Designing a minibinder against a cysteine-rich CPCC domain-containing protein from Paenibacillus

Target sequence: MKHYCPVCGFPDLDEKPYIKNSEAGSFDICPCCAFHFGYNPKHTIPEYRFSWIKNGAEWLSEEDKPNDWRLEMQLKNLGITLE

Starting minibinder: SLEALKEIVREAAFELAKDEKYRKSARHFLLAIAKAKTMEEAMGILGSIEILLEQAEEERRNQ

Here is the predicted structure of the unmutated complex.
């Protein structure tokens, strides 16, 4: 089963990023936004998302990036609309 | 030094990659460490790899 990244909306995580609301994360890293589940204590998810978008929404792994990728469409996976 | 720490992180990622379950994660960690600009970033990546290595070893022992 695939899971959504709660930061950027990437739809194909192999592991659930967090088991419960406040439990430890998977310790995996999103191939899109590079958020590190369970080891990024300095940023809340909204803060990291904002910074990632501000810096150009770059992919950690370009190999995993779809050809027709659009930031706004991916953020809709989280119910987020830019502007 | 940051470069010396990055070498340690890459070695840990290569060890993780030996386990098929974690091979994709190891590749992503290698991409992440290549982009790391601070000791803190590199230490965070290392910490996660070390935890996953422990998990992989535990899984093998329980088979």

Every structure and outcome here reflects how a predictive model sees the interface, and none comes from a laboratory measurement.

Trial 1. The mutations K21Q and F29Y, both in the binder's second helix, give a variant far inferior by the score to the reference (the best design so far, here the starting one). Binder K21 only grazes target E15, whereas F29 packs against I29 on a target strand. The variant has no reliable predicted pose. Tyrosine's hydroxyl may be awkward in that hydrophobic contact, but the two mutations cannot be judged separately.

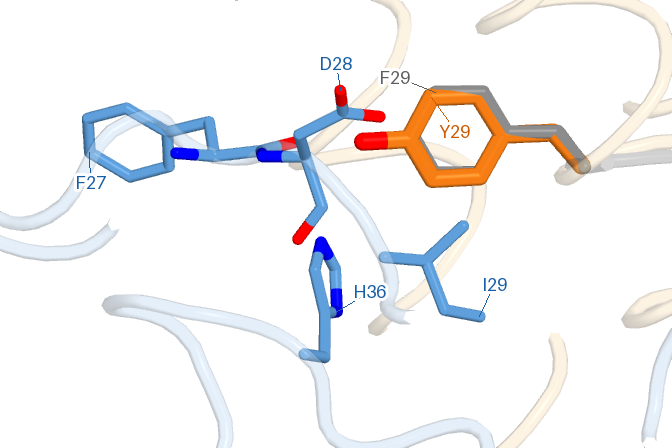
F29Y near target F27, D28, I29 and H36, with the variant overlaid on the reference pose, the old side chain in gray, the new in orange and target residues in blue. Only one of the repeated predictions is pictured each time, with dashes for its possible hydrogen bonds; some don't hold up in repeat predictions, and the text doesn't count them.

Trial 2. With H28N and F29V, the design is inferior by the score. In the reference, binder H28 rests on target P31 and hydrogen-bonds to D64, while its neighbor F29 lies against target I29. Both rings give way to smaller side chains, which plausibly cover less of this surface, and the model cannot place the binder with confidence.

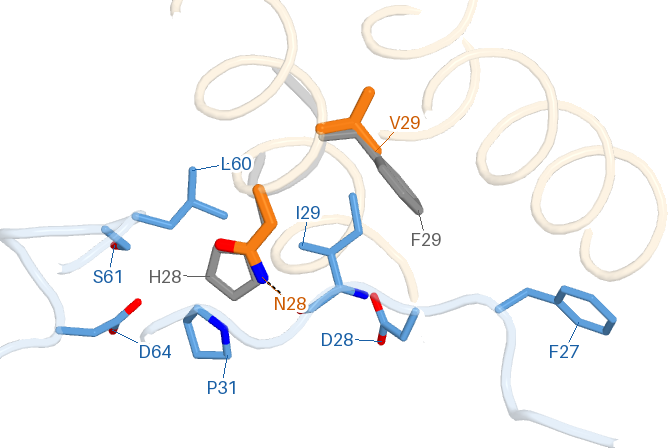
H28N and F29V beside target F27, D28, I29, P31, L60, S61 and D64.

Trial 3. L31V alone is inferior to the reference by the score. Binder L31, further along the second helix, packs against L60 and S61 in a target loop, and the variant's pose is uncertain. Valine is still hydrophobic, but it is shorter and its branching near the backbone suits a helix less well. Either property could explain the decline.

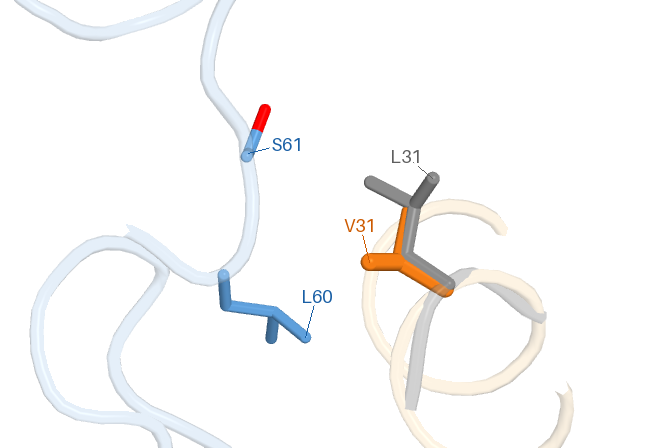
L31V overlaid on the reference pose, with target L60 and S61.

Trial 4. Pairing L31M with M43W yields a design that is far inferior by the score. Flexible methionine replaces the leucine lying on target L60 and S61. In the binder's third helix, bulky tryptophan replaces a methionine that only brushes target Y39. No dependable pose emerges, so looser packing at 31 and crowding at 43 both remain possible causes.

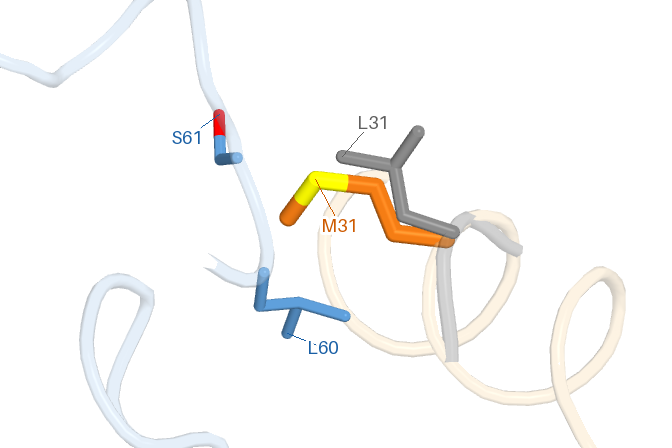
L31M overlaid on the reference pose, next to target L60 and S61.

Trial 5. K24R and R27Y together are far inferior by the score. Binder K24 forms a salt bridge with target D14, although it also sits near the positive K2. Binder R27 hydrogen-bonds to target S61 and forms salt bridges with both E63 and D64. The variant has no settled pose. Arginine preserves the charge at 24 while tyrosine removes it at 27, making R27Y the likelier, though unproven, cause.

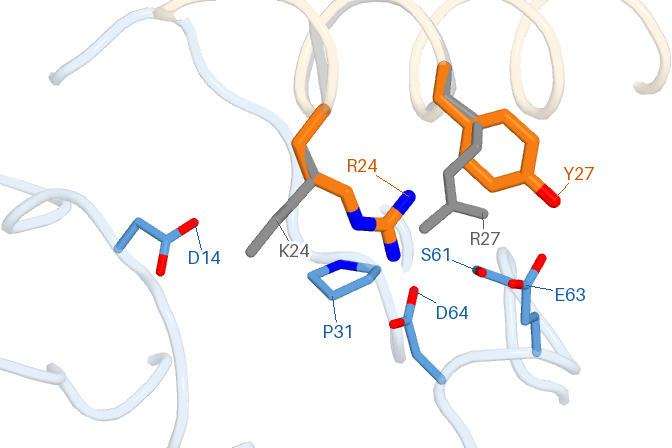
K24R and R27Y overlaid on the reference pose, with target D14, P31, S61, E63 and D64.

Trial 6. L52K, in the third helix, is far superior by the score. The original leucine hardly reaches target S26 and F27. Lysine packs against target F27 and D28, hydrogen-bonds to the backbone of S26 and forms a salt bridge with D28. It probably suits this spot because it offers a long carbon chain for packing and a positive tip for the acid. Elsewhere, the backbone of binder E40 gains a hydrogen bond to target Y39, and binder S48 stops packing on target H36. This design becomes the reference.

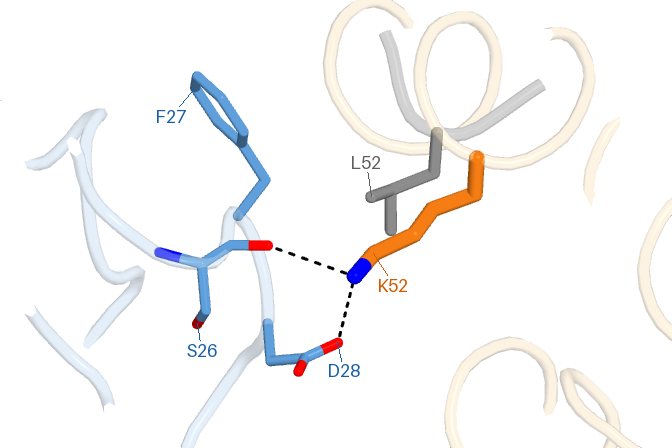
L52K with target S26, F27 and D28.

Trial 7. By the score, A32L is inferior to the new reference. Binder A32, in the second helix, makes only glancing contact with target I29 and L60, and leucine packs properly on I29. The added contact does not explain the result. Perhaps the larger side chain is hard to accommodate without straining its surroundings.

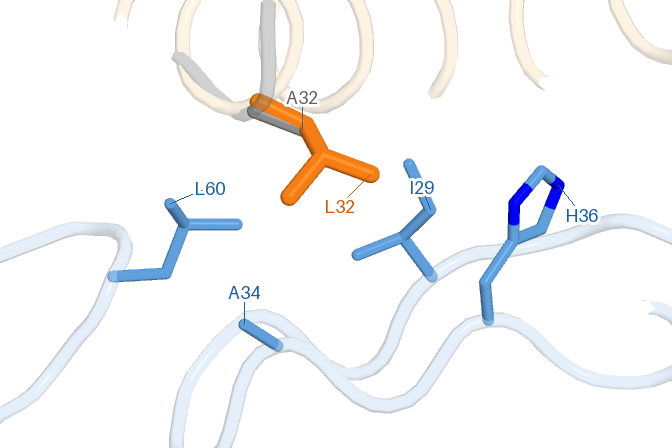
A32L among target I29, A34, H36 and L60.

Trial 8. The combination of S25H and H28N proves far inferior by the score. Histidine at binder position 25 keeps serine's hydrogen bond to target D28. Asparagine at 28, however, loses both the packing on target P31 and the hydrogen bond to D64, and merely skims I29, P31, L60 and S61. Binder K52 gains a salt bridge with target E15. The lost contacts point toward H28N, although S25H may contribute.

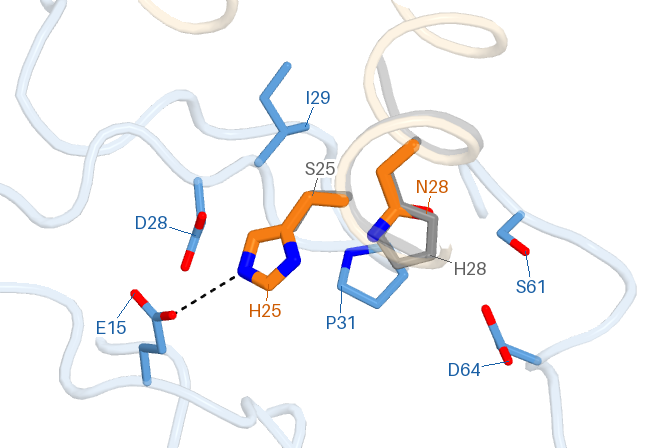
H28N and S25H with target E15, D28, I29, P31, S61 and D64.

Trial 9. K52Q is far inferior to the reference by the score. Glutamine still makes hydrogen bonds, to target D28 and the backbone of F27. Gone are the salt bridge with D28, the packing on F27 and D28, and the bond to the S26 backbone. With both leucine and glutamine trailing lysine, the position appears to need reach and positive charge, which neither a hydrophobic nor a neutral polar substitute supplies.

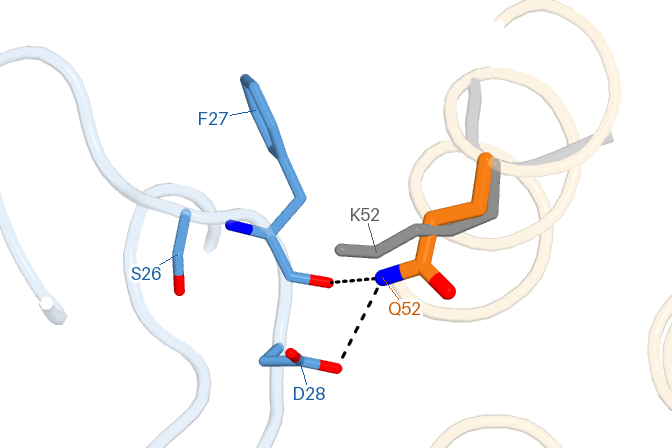
K52Q beside target S26, F27 and D28.

Trial 10. Introducing H28K and L31V makes the design far inferior by the score. Binder K28 still packs on target P31, but trades the hydrogen bond to D64 for one to the I29 backbone and a salt bridge with D28. Binder K52 switches its own salt bridge from D28 to target E15, suggesting that the two lysines compete for one acid. V31 keeps target L60 but loses S61. Binder K35 exchanges packing on L60 for a hydrogen bond to its backbone, and S48 packs on target H36 again. Since L31V was already unfavorable in trial 3, the lysine cannot take all the blame.

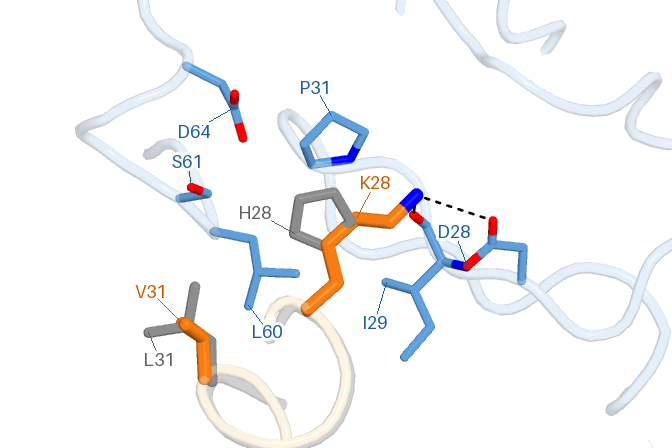
H28K and L31V with target D28, I29, P31, L60, S61 and D64.

Trial 11. The variant carrying L31E and S48N is inferior by the score. Binder E31 retains the packing on target L60 and S61 and adds a hydrogen bond to S61, but brings a negative charge close to target E63. N48, like the serine before it, packs on target F27 and hydrogen-bonds to H36. Elsewhere, binder A32 packs on target L60, K35 bonds to the backbones of target W59 and L60, and binder E40 loses its backbone bond to Y39. Repulsion from E63 may outweigh the gains, though neither mutation is tested alone.

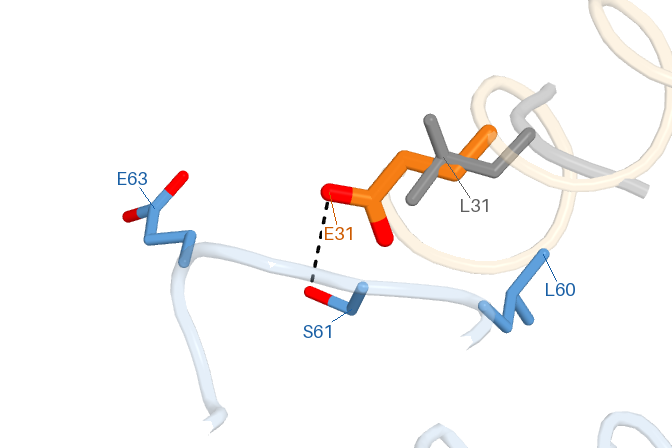
L31E near target L60, S61 and E63.

Trial 12. On its own, F29H is inferior by the score. Histidine still packs on target I29 and adds a hydrogen bond to the backbone of target F27, while binder S48 regains its packing on H36. The contacts alone would not suggest a decline. A reasonable inference is that isoleucine is better matched by a nonpolar phenyl ring than by a smaller, polar one.

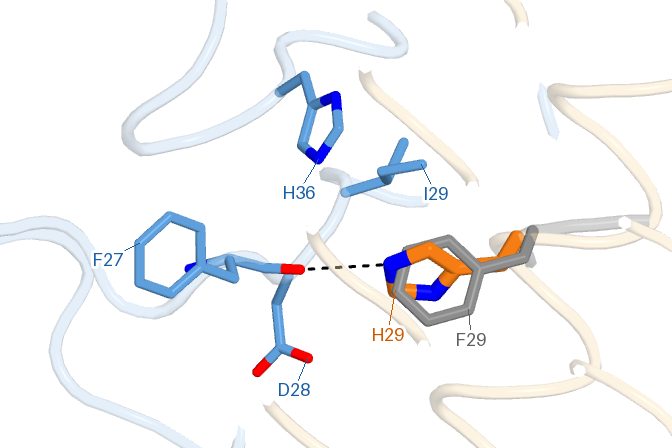
F29H with target F27, D28, I29 and H36.

Trial 13. F29P with A32W comes out far inferior by the score. Binder F29 and A32 lie one helical turn apart, the first packed on target I29 and the second just short of I29 and L60. The variant cannot be positioned reliably. Proline removes the aromatic ring and tends to disrupt helices, while tryptophan adds bulk where even leucine was unfavorable, so either could be responsible.

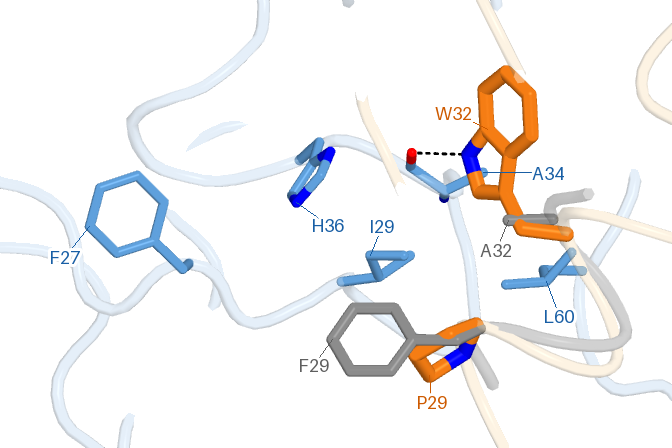
A32W and F29P among target F27, I29, A34, H36 and L60.

Trial 14. The score places K24P with F29E as far inferior to the reference. Proline at binder position 24 removes the charge that pairs with target D14 and may distort the second helix. Glutamate at 29 puts an acid where phenylalanine packed on target I29, next to the acidic D28. With no trustworthy pose, these explanations remain chemical reasoning.

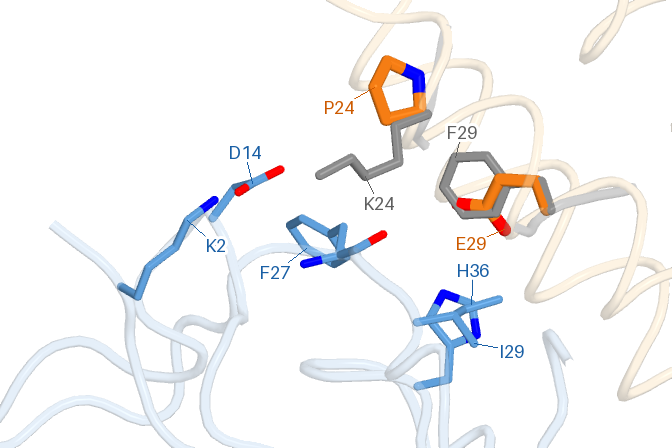
K24P and F29E overlaid on the reference pose, with target K2, D14, F27, I29 and H36.

Trial 15. E40G and E41A, both in the third helix, give a design superior by the score. Binder position 40 keeps its backbone hydrogen bond to Y39 in a target loop. Position 41, which had no consistent target contact, now bonds to Y39 through its backbone too. Removing two long, charged side chains may let the main chain approach the tyrosine more easily, but the credit belongs to the pair. Both mutations are carried into the reference.

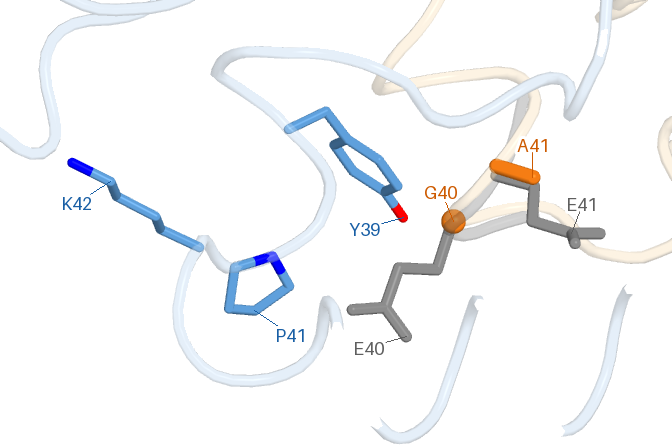
E40G and E41A beside target Y39, P41 and K42.

Trial 16. G40D is far inferior to that reference by the score. The backbone hydrogen bond to target Y39 survives, so the contacts leave the drop unexplained. Together with the previous trial, it suggests that an acidic side chain fits poorly at binder position 40, or that glycine's small size and flexibility help there.

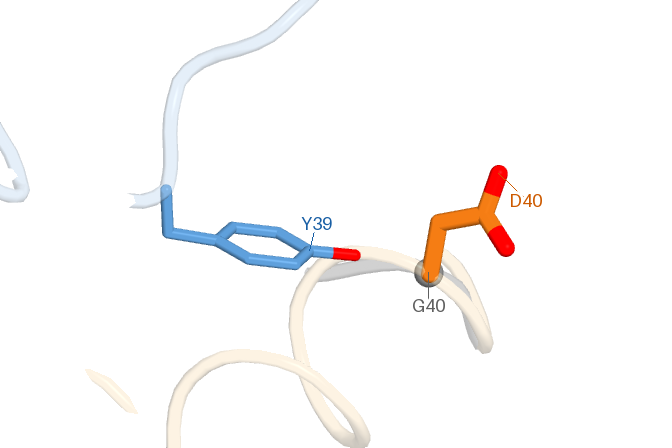
G40D next to target Y39.

The best design overall is the one from trial 15, carrying E40G, E41A and L52K. It is far superior to the starting design by the score, and its interface is predicted with confidence.

Final sequence: SLEALKEIVREAAFELAKDEKYRKSARHFLLAIAKAKTMGAAMGILGSIEIKLEQAEEERRNQ

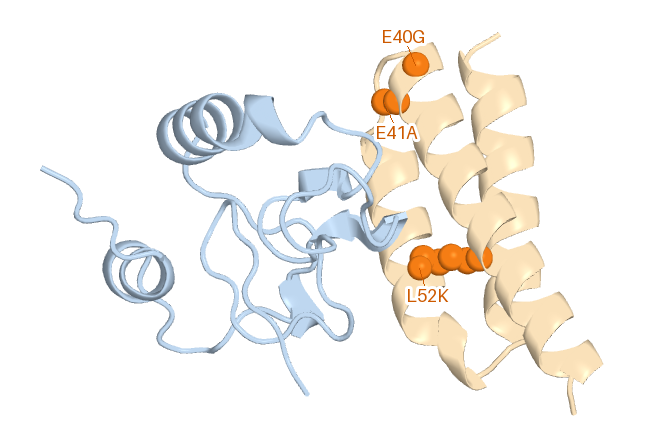
The whole final complex, with the target in pale blue, the binder in pale orange and the side chains that differ from the start as orange spheres.

Against this target, the predictions favor a binder that covers hydrophobic patches and meets the nearby acids with positive charge. In the binder's second helix, that means phenylalanine at 29 on target I29, leucine at 31 on L60 and S61, and a small residue at 32, with binder K35 also packing on L60. Around these, binder K24 pairs with target D14, S25 bonds to D28, R27 engages S61, E63 and D64, and H28 spans P31 and D64. Positions 24, 25, 27 and 28 were changed only in combinations, so their individual preferences are less certain.

In the third helix, the clearest preference is for lysine at 52, which reaches target S26, F27 and D28. Binder S48 and I51 also pack on F27, and S48 hydrogen-bonds to target H36. Small, uncharged residues are favored as a pair at binder positions 40 and 41, where the backbone meets target Y39.

The predictions argue against a neutral residue at binder position 52, aspartate at 40, bulk at 32, and smaller or more polar replacements at 29 and 31. More tentatively, they discourage proline in the second helix, an acid near target E63 and a second lysine competing for target D28. Several variants gain hydrogen bonds and still fare worse, so a new polar contact seems worth having only when the existing packing and charge pairing are preserved.